User: How does a nanobody grip a surface that mixes greasy side chains, charges of both signs and exposed loop backbone? The target is an SCO family protein from Pseudobdellovibrionaceae.

Target sequence: MCQGHEWRFQMKYLFLLTMILGHVTFAHDKHTDSLKAGTPLGGTSILQLDSSWKNQKGESVKLTDLRGKNRFVVMLYTRCDTACPLIVEDLKGIATEIDSKNADKVEVSIFSLDSLRESPASLLAFSKKRKLPSQWGLLTSDSDAVAELAAALGVRYKRLQNGDFIHSNVIYFLNKNGEVVAQKEGLKTPRTEFLKQVRKNL

Starting nanobody: QVQLQESGGGLVQAGGSLRLSCAASAALSDDYFMGWYRQAPGKERAAAAAATSDGTTVAADSVKGRFTISRDNAKNTVYLQMNSLKPEDTAVYYCAAFIEGGSQAEYWGQGTQVTVSS

Backbone model:
Amino acid sequence: MCQGHEWRFQMKYLFLLTMILGHVTFAHDKHTDSLKAGTPLGGTSILQLDSSWKNQKGESVKLTDLRGKNRFVVMLYTRCDTACPLIVEDLKGIATEIDSKNADKVEVSIFSLDSLRESPASLLAFSKKRKLPSQWGLLTSDSDAVAELAAALGVRYKRLQNGDFIHSNVIYFLNKNGEVVAQKEGLKTPRTEFLKQVRKNL
Amino acid sequence: QVQLQESGGGLVQAGGSLRLSCAASAALSDDYFMGWYRQAPGKERAAAAAATSDGTTVAADSVKGRFTISRDNAKNTVYLQMNSLKPEDTAVYYCAAFIEGGSQAEYWGQGTQVTVSS
């Protein structure tokens, strides 16, 4: 009891000093921090999720329909003008390199983060704009499905007031049971180690 | 505010080379990528290449082997070395600075024209 009172005065001054110093360094919410991917839920397959998605052709896709194929997975949104186009170009190169050396093709699924604004038609337009292979799946669903899939993969994202997103940029490699077995975090990570892990799990 | 200024564009014969520069008016934090985007006539702007402050680079497959990005942090400058140029590379080339998690570049340059004659 007696120590708490004296201790609280010292904590007040420490908190105030920290708050002032933190305010000086708190350009934090502008662009000093990027969102980093969390760890995927261990042992969790995306095939355990019940959500339904629509692809760019307007077809309904359950995540369980993805079973039986190795797959690259990315969550992004199509109005992102900076990192997402580079991630997509990186993904094209990765997919091509793996397919040229394997009898079984690895599938690619791109899941939209922007449930409110992206539709099958907008995903098709994006596919054409970026000249994506027609066999790639581009998928949209409601906000609950997006949040659930992002949590299962470890994707972090935040919708801004202007409708744009801040999100982690990760290329995931999933085995035939829909489990994450390798990932490439963003543009900073070279392909070399990722491709090594992908090949180990083909 | 940070301003980005491109230079080094121009007219070049097919098969030729150009080197683009983009200087930032102030240092950017280590989290920023600096990169090059291009917009051909009648087309939407497309990514070409980007570099981190620590020297990690990424490039679109359409330009790999021909274009090399490099970054000089001491000069707050990113370079795009363009070799084996083709008429299809004709575009306005824009410099951008962005944080990887952000959906939009915080800073854009005004662009520099590159024209590749056949």
């Amino acid at each position: 009891m007696c120590q708490g009172h004296e201790w609280r005065f010292q904590m007040k001054y420490l908190f105030l000093l920290t708050m002032i110093l933190g305010h000086v360094t708190f350009a934090h919410d502008k662009h000093t921090d990027s969102l980093k991917a969390g760890t995927p839920l261990g042992g969790t397959s995306i095939l355990q999720l019940d959500s339904s998605w629509k692809n760019q052709k307007g077809e309904s896709v359950k995540l369980t329909d993805l079973r039986g194929k190795n797959r690259f997975v990315v969550m992004l949104y199509t109005r992102c003008d900076t990192a997402c186009p580079l991630i997509v170009e990186d993904l094209k190169g990765i997919a091509t390199e793996i397919d040229s050396k394997n009898a079984d093709k690895v599938e690619v699924s791109i899941f939209s983060l922007d449930s409110l604004r992206e539709s099958p038609a907008s995903l098709l337009a994006f596919s054409k704009k970026r000249k994506l292979p027609s066999q790639w799946g581009l998928l949209t669903s409601d906000s609950d499905a997006v949040a659930e899939l992002a949590a299962a993969l470890g994707v972090r994202y935040k919708r801004l007031q202007n409708g744009d997103f801040i999100h982690s940029n990760v290329i995931y490699f999933l085995n035939k049971n829909g489990e994450v077995v390798a990932q490439k975090e963003g543009l900073k990570t070279p392909r070399t180690e990722f491709l090594k892990q992908v090949r180990k799990n083909l | 505010q940070v301003q980005l200024q491109e230079s080094g564009g121009g007219l070049v014969q097919a098969g030729g080379s150009l080197r683009l520069s983009c200087a930032a008016s102030a240092a950017l934090s280590d989290d920023y990528f600096m990169g090059w985007y291009r917009q051909a006539p009648g087309k939407e702007r497309a990514a070409a290449a980007a570099a981190t402050s620590d020297g990690t680079t990424v490039a679109a497959d359409s330009v790999k082997g021909r274009f090399t990005i490099s970054r000089d942090n001491a000069k707050n400058t990113v370079y795009l070395q363009m070799n084996s140029l083709k008429p299809e590379d004709t575009a306005v080339y824009y410099c951008a600075a962005f944080i990887e998690g952000g959906s939009q570049a915080e800073y854009w340059g005004q662009g520099t024209q590159v024209t590749v004659s056949s």

Reply: It has to cover the nonpolar patches while giving nearby polar groups suitable partners. In the starting model, CDR3 runs along the target's Arg79 to Thr82 loop and reaches its His167 and Asn169, while the other CDRs and the framework cover the target's Leu86, Leu187 and Lys188. Numbering is sequential along each chain, not an antibody scheme. All structures and effects on binding here are computed, not measured.

User: What does G101D do?

Reply: It is predicted to be severely damaging. Gly101 in CDR3 makes a backbone hydrogen bond with the target's His167, and the mutant has no reliable docking position. So close an approach may leave little room for a charged group that needs water around it.

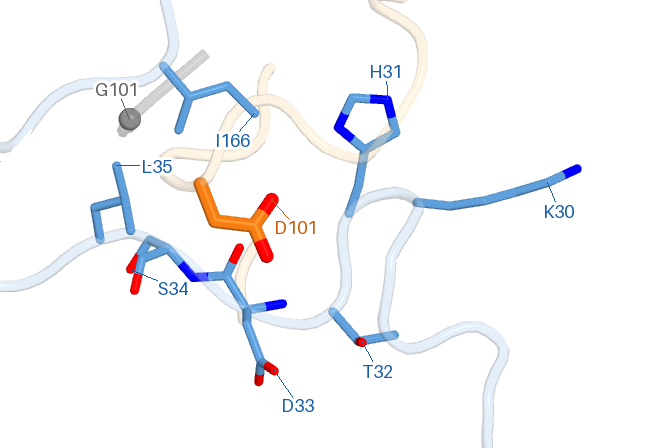
G101D overlaid on the baseline pose near target Leu35 and Ile166, with old side chains gray, new ones orange and target residues blue. Each close-up shows one of several predicted models, with close polar atoms joined by dashes; the description keeps to bonds found in a majority of the models.

User: And F33Y with E106L?

Reply: Predicted affinity falls. In CDR1, Tyr33 rests against the target's Leu187 and Lys188 just as phenylalanine does, and CDR3 position 106 makes no lasting contact either way. Framework Asp61 loses its hydrogen bond to the target's Gly93 backbone, but neither substitution obviously explains that.

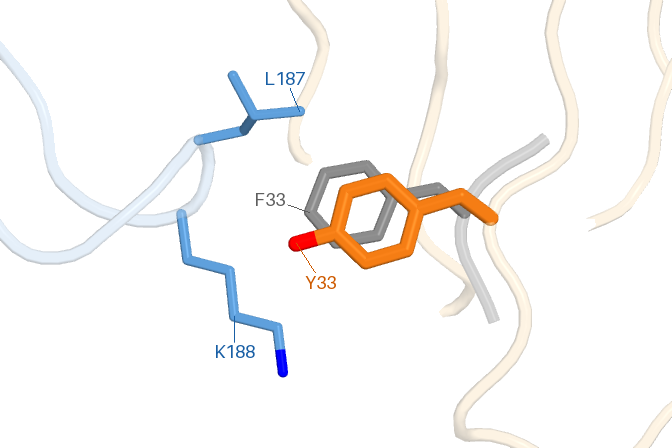
F33Y beside target Leu187 and Lys188.

User: What about Q104Y with E106D?

Reply: By the model, this mutant is much less likely to bind, and its placement is uncertain. Gln104 in CDR3 hydrogen-bonds to the target's Arg79 backbone, which a rigid ring might struggle to reproduce. Glu106 has no steady partner, though shortening it could still contribute.

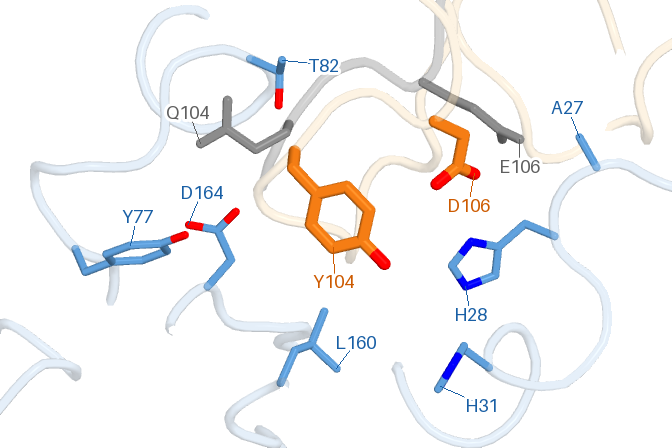
Q104Y and E106D, with target residues including Tyr77, Thr82 and Asp164.

User: How does Y32S with S103V fare?

Reply: Predicted affinity drops sharply, and no dependable complex emerges. Tyr32 in CDR1 has no regular target contact. Ser103 in CDR3, however, hydrogen-bonds to the target's Tyr77, pairs backbones with its Asp81 and fits against its Cys80 and Asp164. Valine removes the hydroxyl and adds a branch, plausibly crowding that spot.

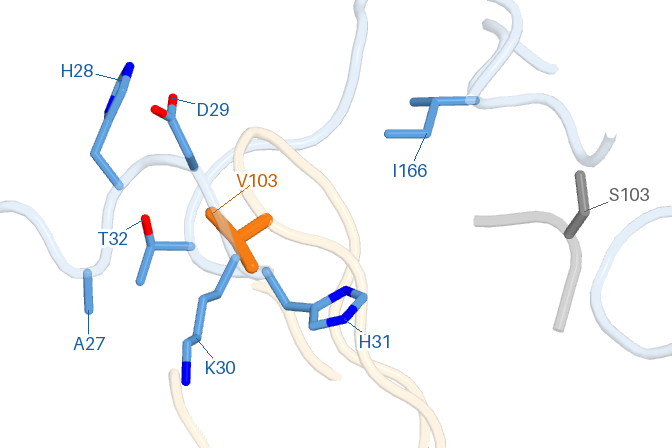
S103V superimposed on the baseline pose near target His31 and Ile166.

User: Suppose Y32S is paired with S103Q instead?

Reply: That is also predicted to be very damaging, again without a trustworthy pose. Glutamine is polar but may be too long for the serine's niche. Both mutants share Y32S, though, so losing a tyrosine that supports the nanobody's own loops could equally be responsible.

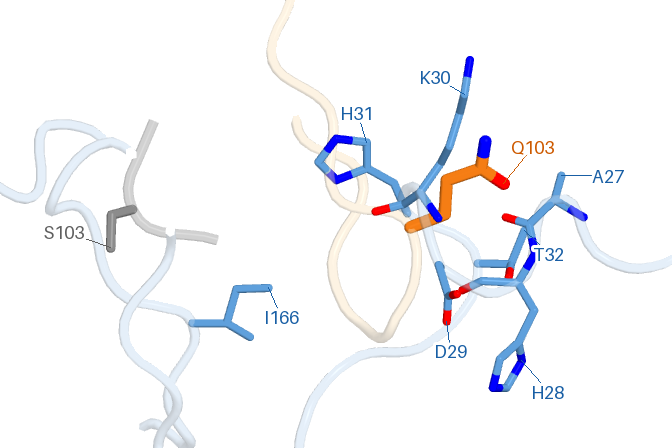
S103Q superimposed on the baseline pose near target His31 and Ile166.

User: What happens with V58Y and E100Q?

Reply: The mutant is predicted to bind far more weakly, and the model cannot settle where it sits. Val58 in CDR2 touches the target's Leu86 and Leu187, where tyrosine may be too bulky. Glu100 in CDR3 hydrogen-bonds to the target's Leu187 backbone and, through its own backbone, to Asn169. Neutralizing it could weaken that anchor, but the two effects are inseparable here.

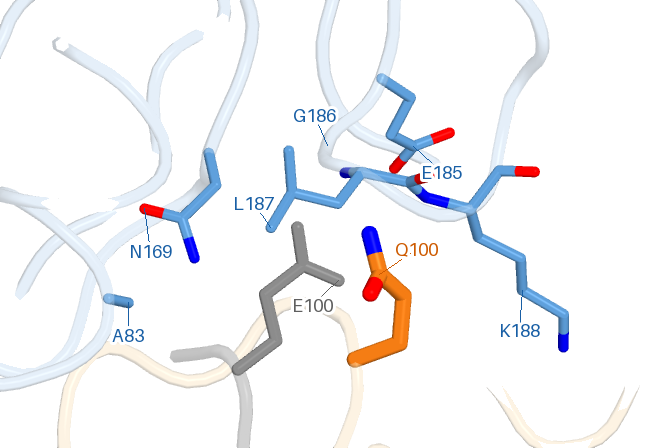
E100Q among target Asn169, Gly186, Leu187 and Lys188.

User: And Y32N with A105G?

Reply: Predicted affinity falls steeply, leaving no credible pose. Tyr32 has no steady contact and CDR3's Ala105 only grazes the target's Thr82, so lost contacts explain little. Glycine might loosen CDR3, or the tyrosine might be structural.

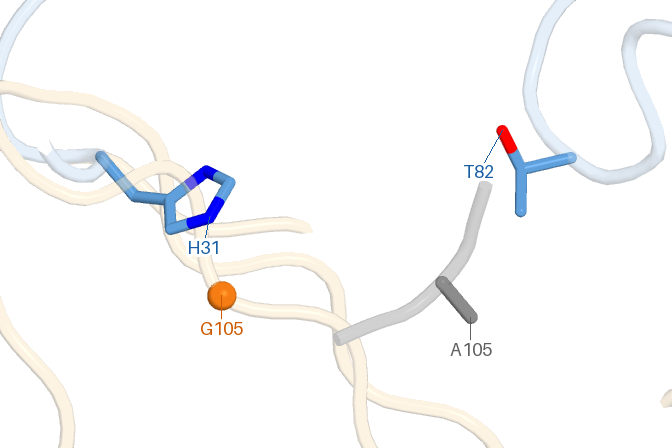
A105G placed on the baseline pose beside target His31 and Thr82.

User: What about I99A with A105P?

Reply: This pair is much less likely to bind, by the model, which finds no convincing arrangement. The original CDR3 residues merely brush the target, Ile99 at Asp33 and Ala105 at Thr82. Removing bulk and imposing proline's restricted backbone could each distort the loop.

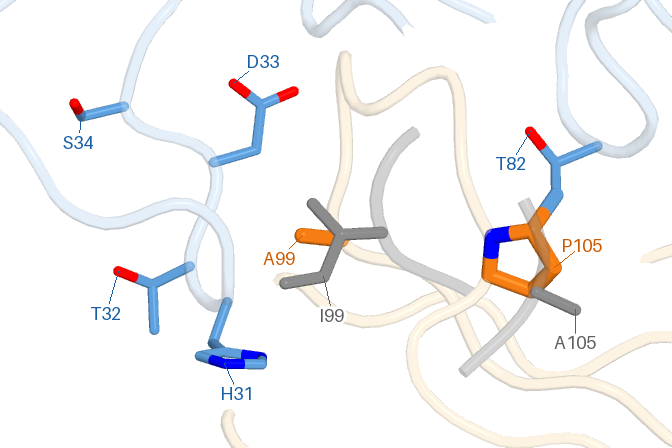
I99A and A105P, with target His31 to Ser34 and Thr82.

User: What does Q104R do?

Reply: It is predicted to be strongly advantageous. Arg104 keeps glutamine's hydrogen bond to the target's Arg79 backbone, adds salt bridges to its Asp81 and Asp164, and lies against the latter. The broad, positive guanidinium group seems well suited to spanning two carboxylates, outweighing the loss of the nanobody's Ser103 hydrogen bond to target Tyr77. This mutant becomes the baseline.

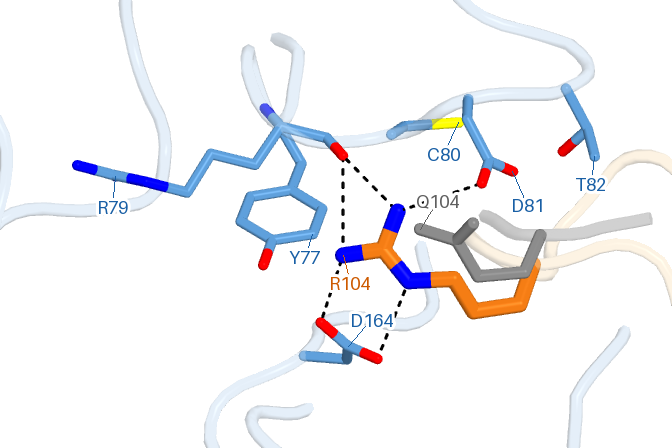
Q104R with target Arg79, Asp81 and Asp164.

User: How about F33I?

Reply: It is predicted to be tolerated, with essentially no change. Ile33 keeps the contact with the target's Leu187 but loses Lys188. Meanwhile the nanobody's Ala50 and Phe98 pick up target Leu86, and its Val58 reaches target Asp90, perhaps compensating. The baseline keeps phenylalanine.

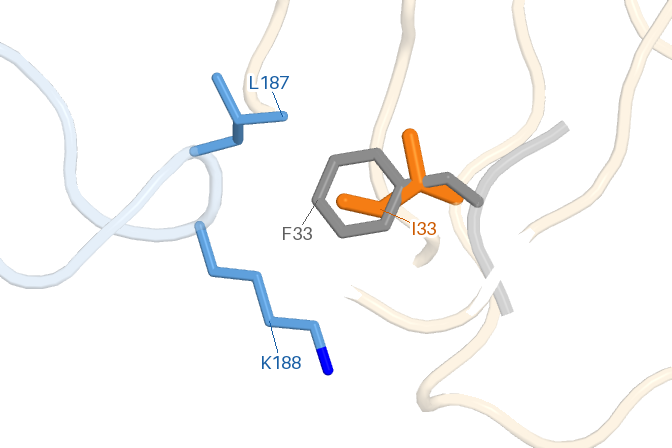
F33I next to target Leu187 and Lys188.

User: And G101W?

Reply: The model makes binding far less likely and gives no reliable pose. A large indole probably cannot fit while the nanobody's backbone stays paired with the target's His167. Together with G101D, this suggests limited space rather than a problem of charge alone.

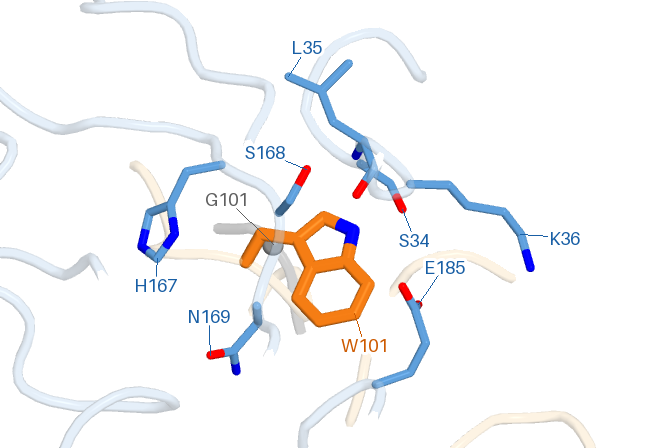
G101W with target Leu35, His167 and Asn169.

User: What comes of S29G with D30N?

Reply: Predicted affinity falls. Neither CDR1 position holds onto the target before or after. In CDR3, Phe98 gains contact with target Leu86 and Ser103 with target Asp164, but Gly102 loses its backbone hydrogen bond to target Thr82. Any effect is presumably indirect.

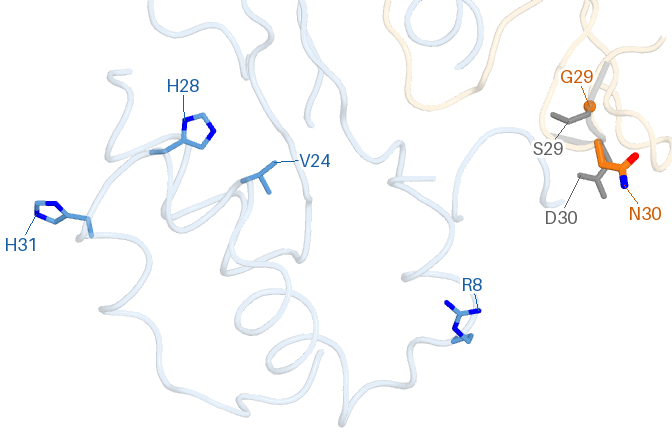
S29G and D30N, with target Arg8, Val24, His28 and His31.

User: What about R104S with A105M?

Reply: The pair is predicted to be highly damaging, and the docking becomes uncertain. Serine has neither the charge nor the reach for arginine's salt bridges to the target's Asp81 and Asp164. Methionine also adds bulk where Ala105 skims the target's Asp81 and Thr82, so both may contribute.

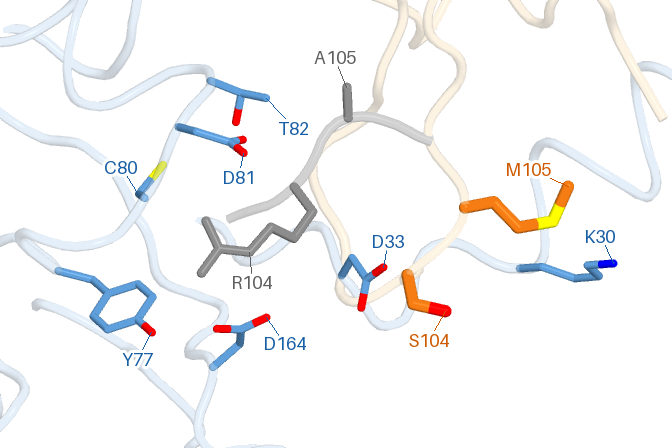
R104S and A105M laid onto the baseline pose near target Asp81, Thr82 and Asp164.

User: What does E100D do?

Reply: This mutant is predicted to bind more weakly. Asp100 hydrogen-bonds to the target's Asn169 but loses glutamate's bond to the Leu187 backbone and its fit against Gly186 and Leu187. The nanobody's Phe33 and Thr52 also let go of target Lys188, and new contacts from its Phe98 and Ser103 do not make up the difference. With charge unchanged, reach appears to matter.

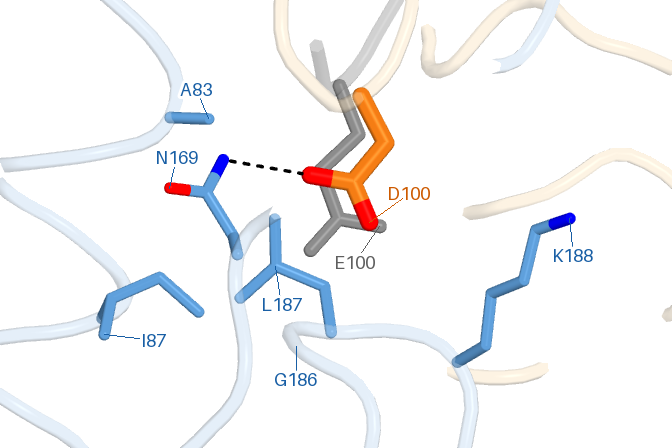
E100D among target Asn169, Gly186, Leu187 and Lys188.

User: And G101A with G102Y?

Reply: Predicted affinity rises. Both positions keep their backbone hydrogen bonds, to the target's His167 and Thr82 respectively. Ala101 adds contact with the target's Leu35, and Tyr102 lies against its Lys30 and Ile166. A methyl apparently fits where aspartate and tryptophan do not, while the neighboring position has room for a ring. Neither substitution can be credited alone, and both enter the baseline.

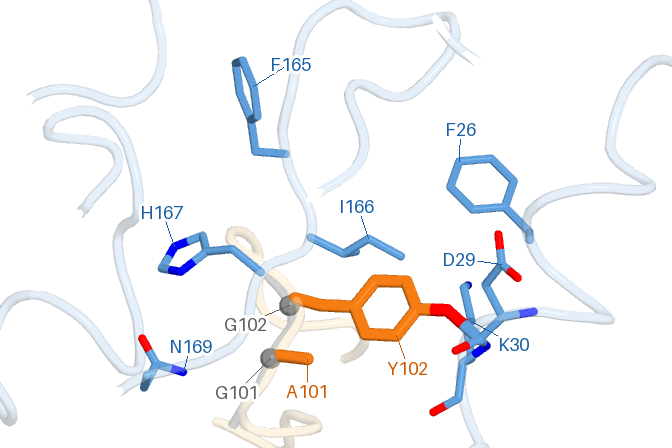
G101A and G102Y, with target Lys30, Ile166 and His167.

User: What happens when F33I is combined with V58T?

Reply: The mutant is predicted to bind more tightly and becomes the baseline. Ile33 retains the target's Leu187, while Thr58 keeps valine's contacts with Leu86 and Leu187 and adds Asp90. Elsewhere, the nanobody's Ala50, Thr56 and Phe98 gain target Leu86, Pro190 and Leu187, respectively. Threonine's valine-like shape and hydroxyl may suit this border between greasy and acidic surface. But F33I alone, though neutral on an earlier baseline, also brings in Asp90, so the credit is unresolved.

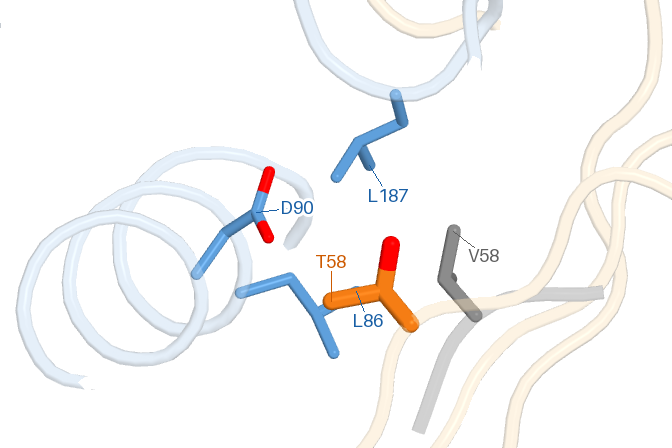
V58T against target Leu86, Asp90 and Leu187.

User: How does T56A with R104K fare?

Reply: By the model it is less likely to bind, so the baseline stands. Lys104 keeps the target's Arg79 backbone bond and Asp81 salt bridge, but only touches Asp164 without bridging to it. In CDR2, Ala56 retains target Lys188 while losing Thr189 and Pro190, and the nanobody's Thr58 loses target Asp90. Either set of losses could account for the decline.

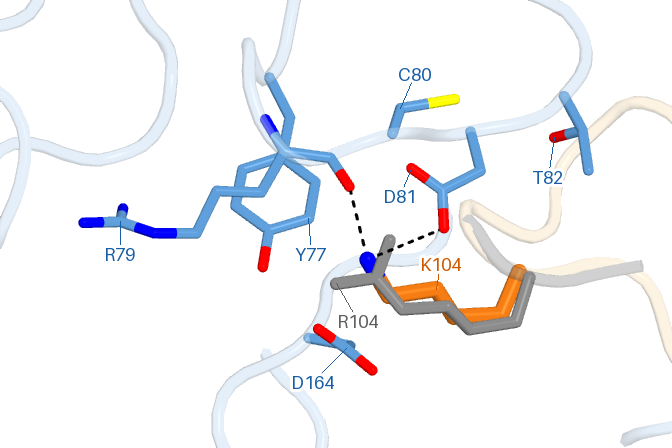
R104K with target Arg79, Asp81 and Asp164.

User: Which design is best overall?

Reply: The one carrying F33I, V58T, G101A, G102Y and Q104R. It is predicted to bind much more tightly than the starting nanobody, with a confidently modelled interface.

Its sequence: QVQLQESGGGLVQAGGSLRLSCAASAALSDDYIMGWYRQAPGKERAAAAAATSDGTTTAADSVKGRFTISRDNAKNTVYLQMNSLKPEDTAVYYCAAFIEAYSRAEYWGQGTQVTVSS

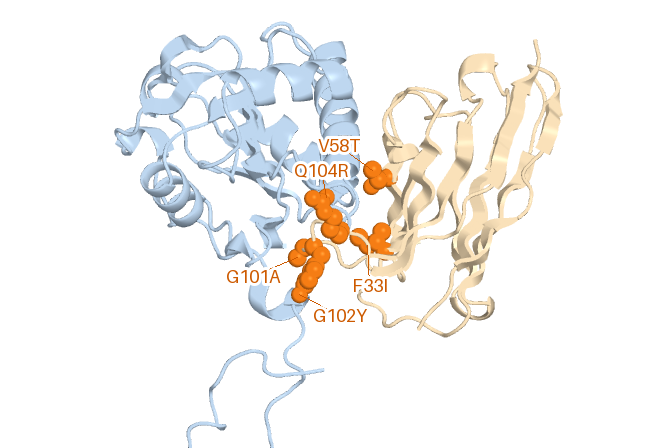
The final complex, with the target pale blue, the nanobody pale orange and the substituted side chains as orange spheres.

User: So what does this target want from a binder?

Reply: The predictions favor a CDR3 that keeps its backbone hydrogen bonds to the target's Asp81, Thr82, His167 and Asn169. The clearest gain comes from arginine at nanobody position 104, bridging target Asp81 and Asp164. Position 100 favors glutamate, long enough to reach the target's Leu187 backbone. Position 101 needs a very small residue, 102 accepts an aromatic ring against target Ile166, and 103 seems safest as serine.

Around the target's Leu86, Leu187 and Pro190, the models favor the nanobody's compact Ile33, Thr56 and Thr58 alongside its Phe98. Framework Tyr37 and Glu44 add polar links to target Thr82 and Lys129.

Avoid bulk or negative charge at nanobody position 101 and a shorter side chain at 100. Be wary of replacing Arg104, enlarging 58 or 103, or altering Tyr32, Ile99 and Ala105, although that evidence comes only from paired substitutions.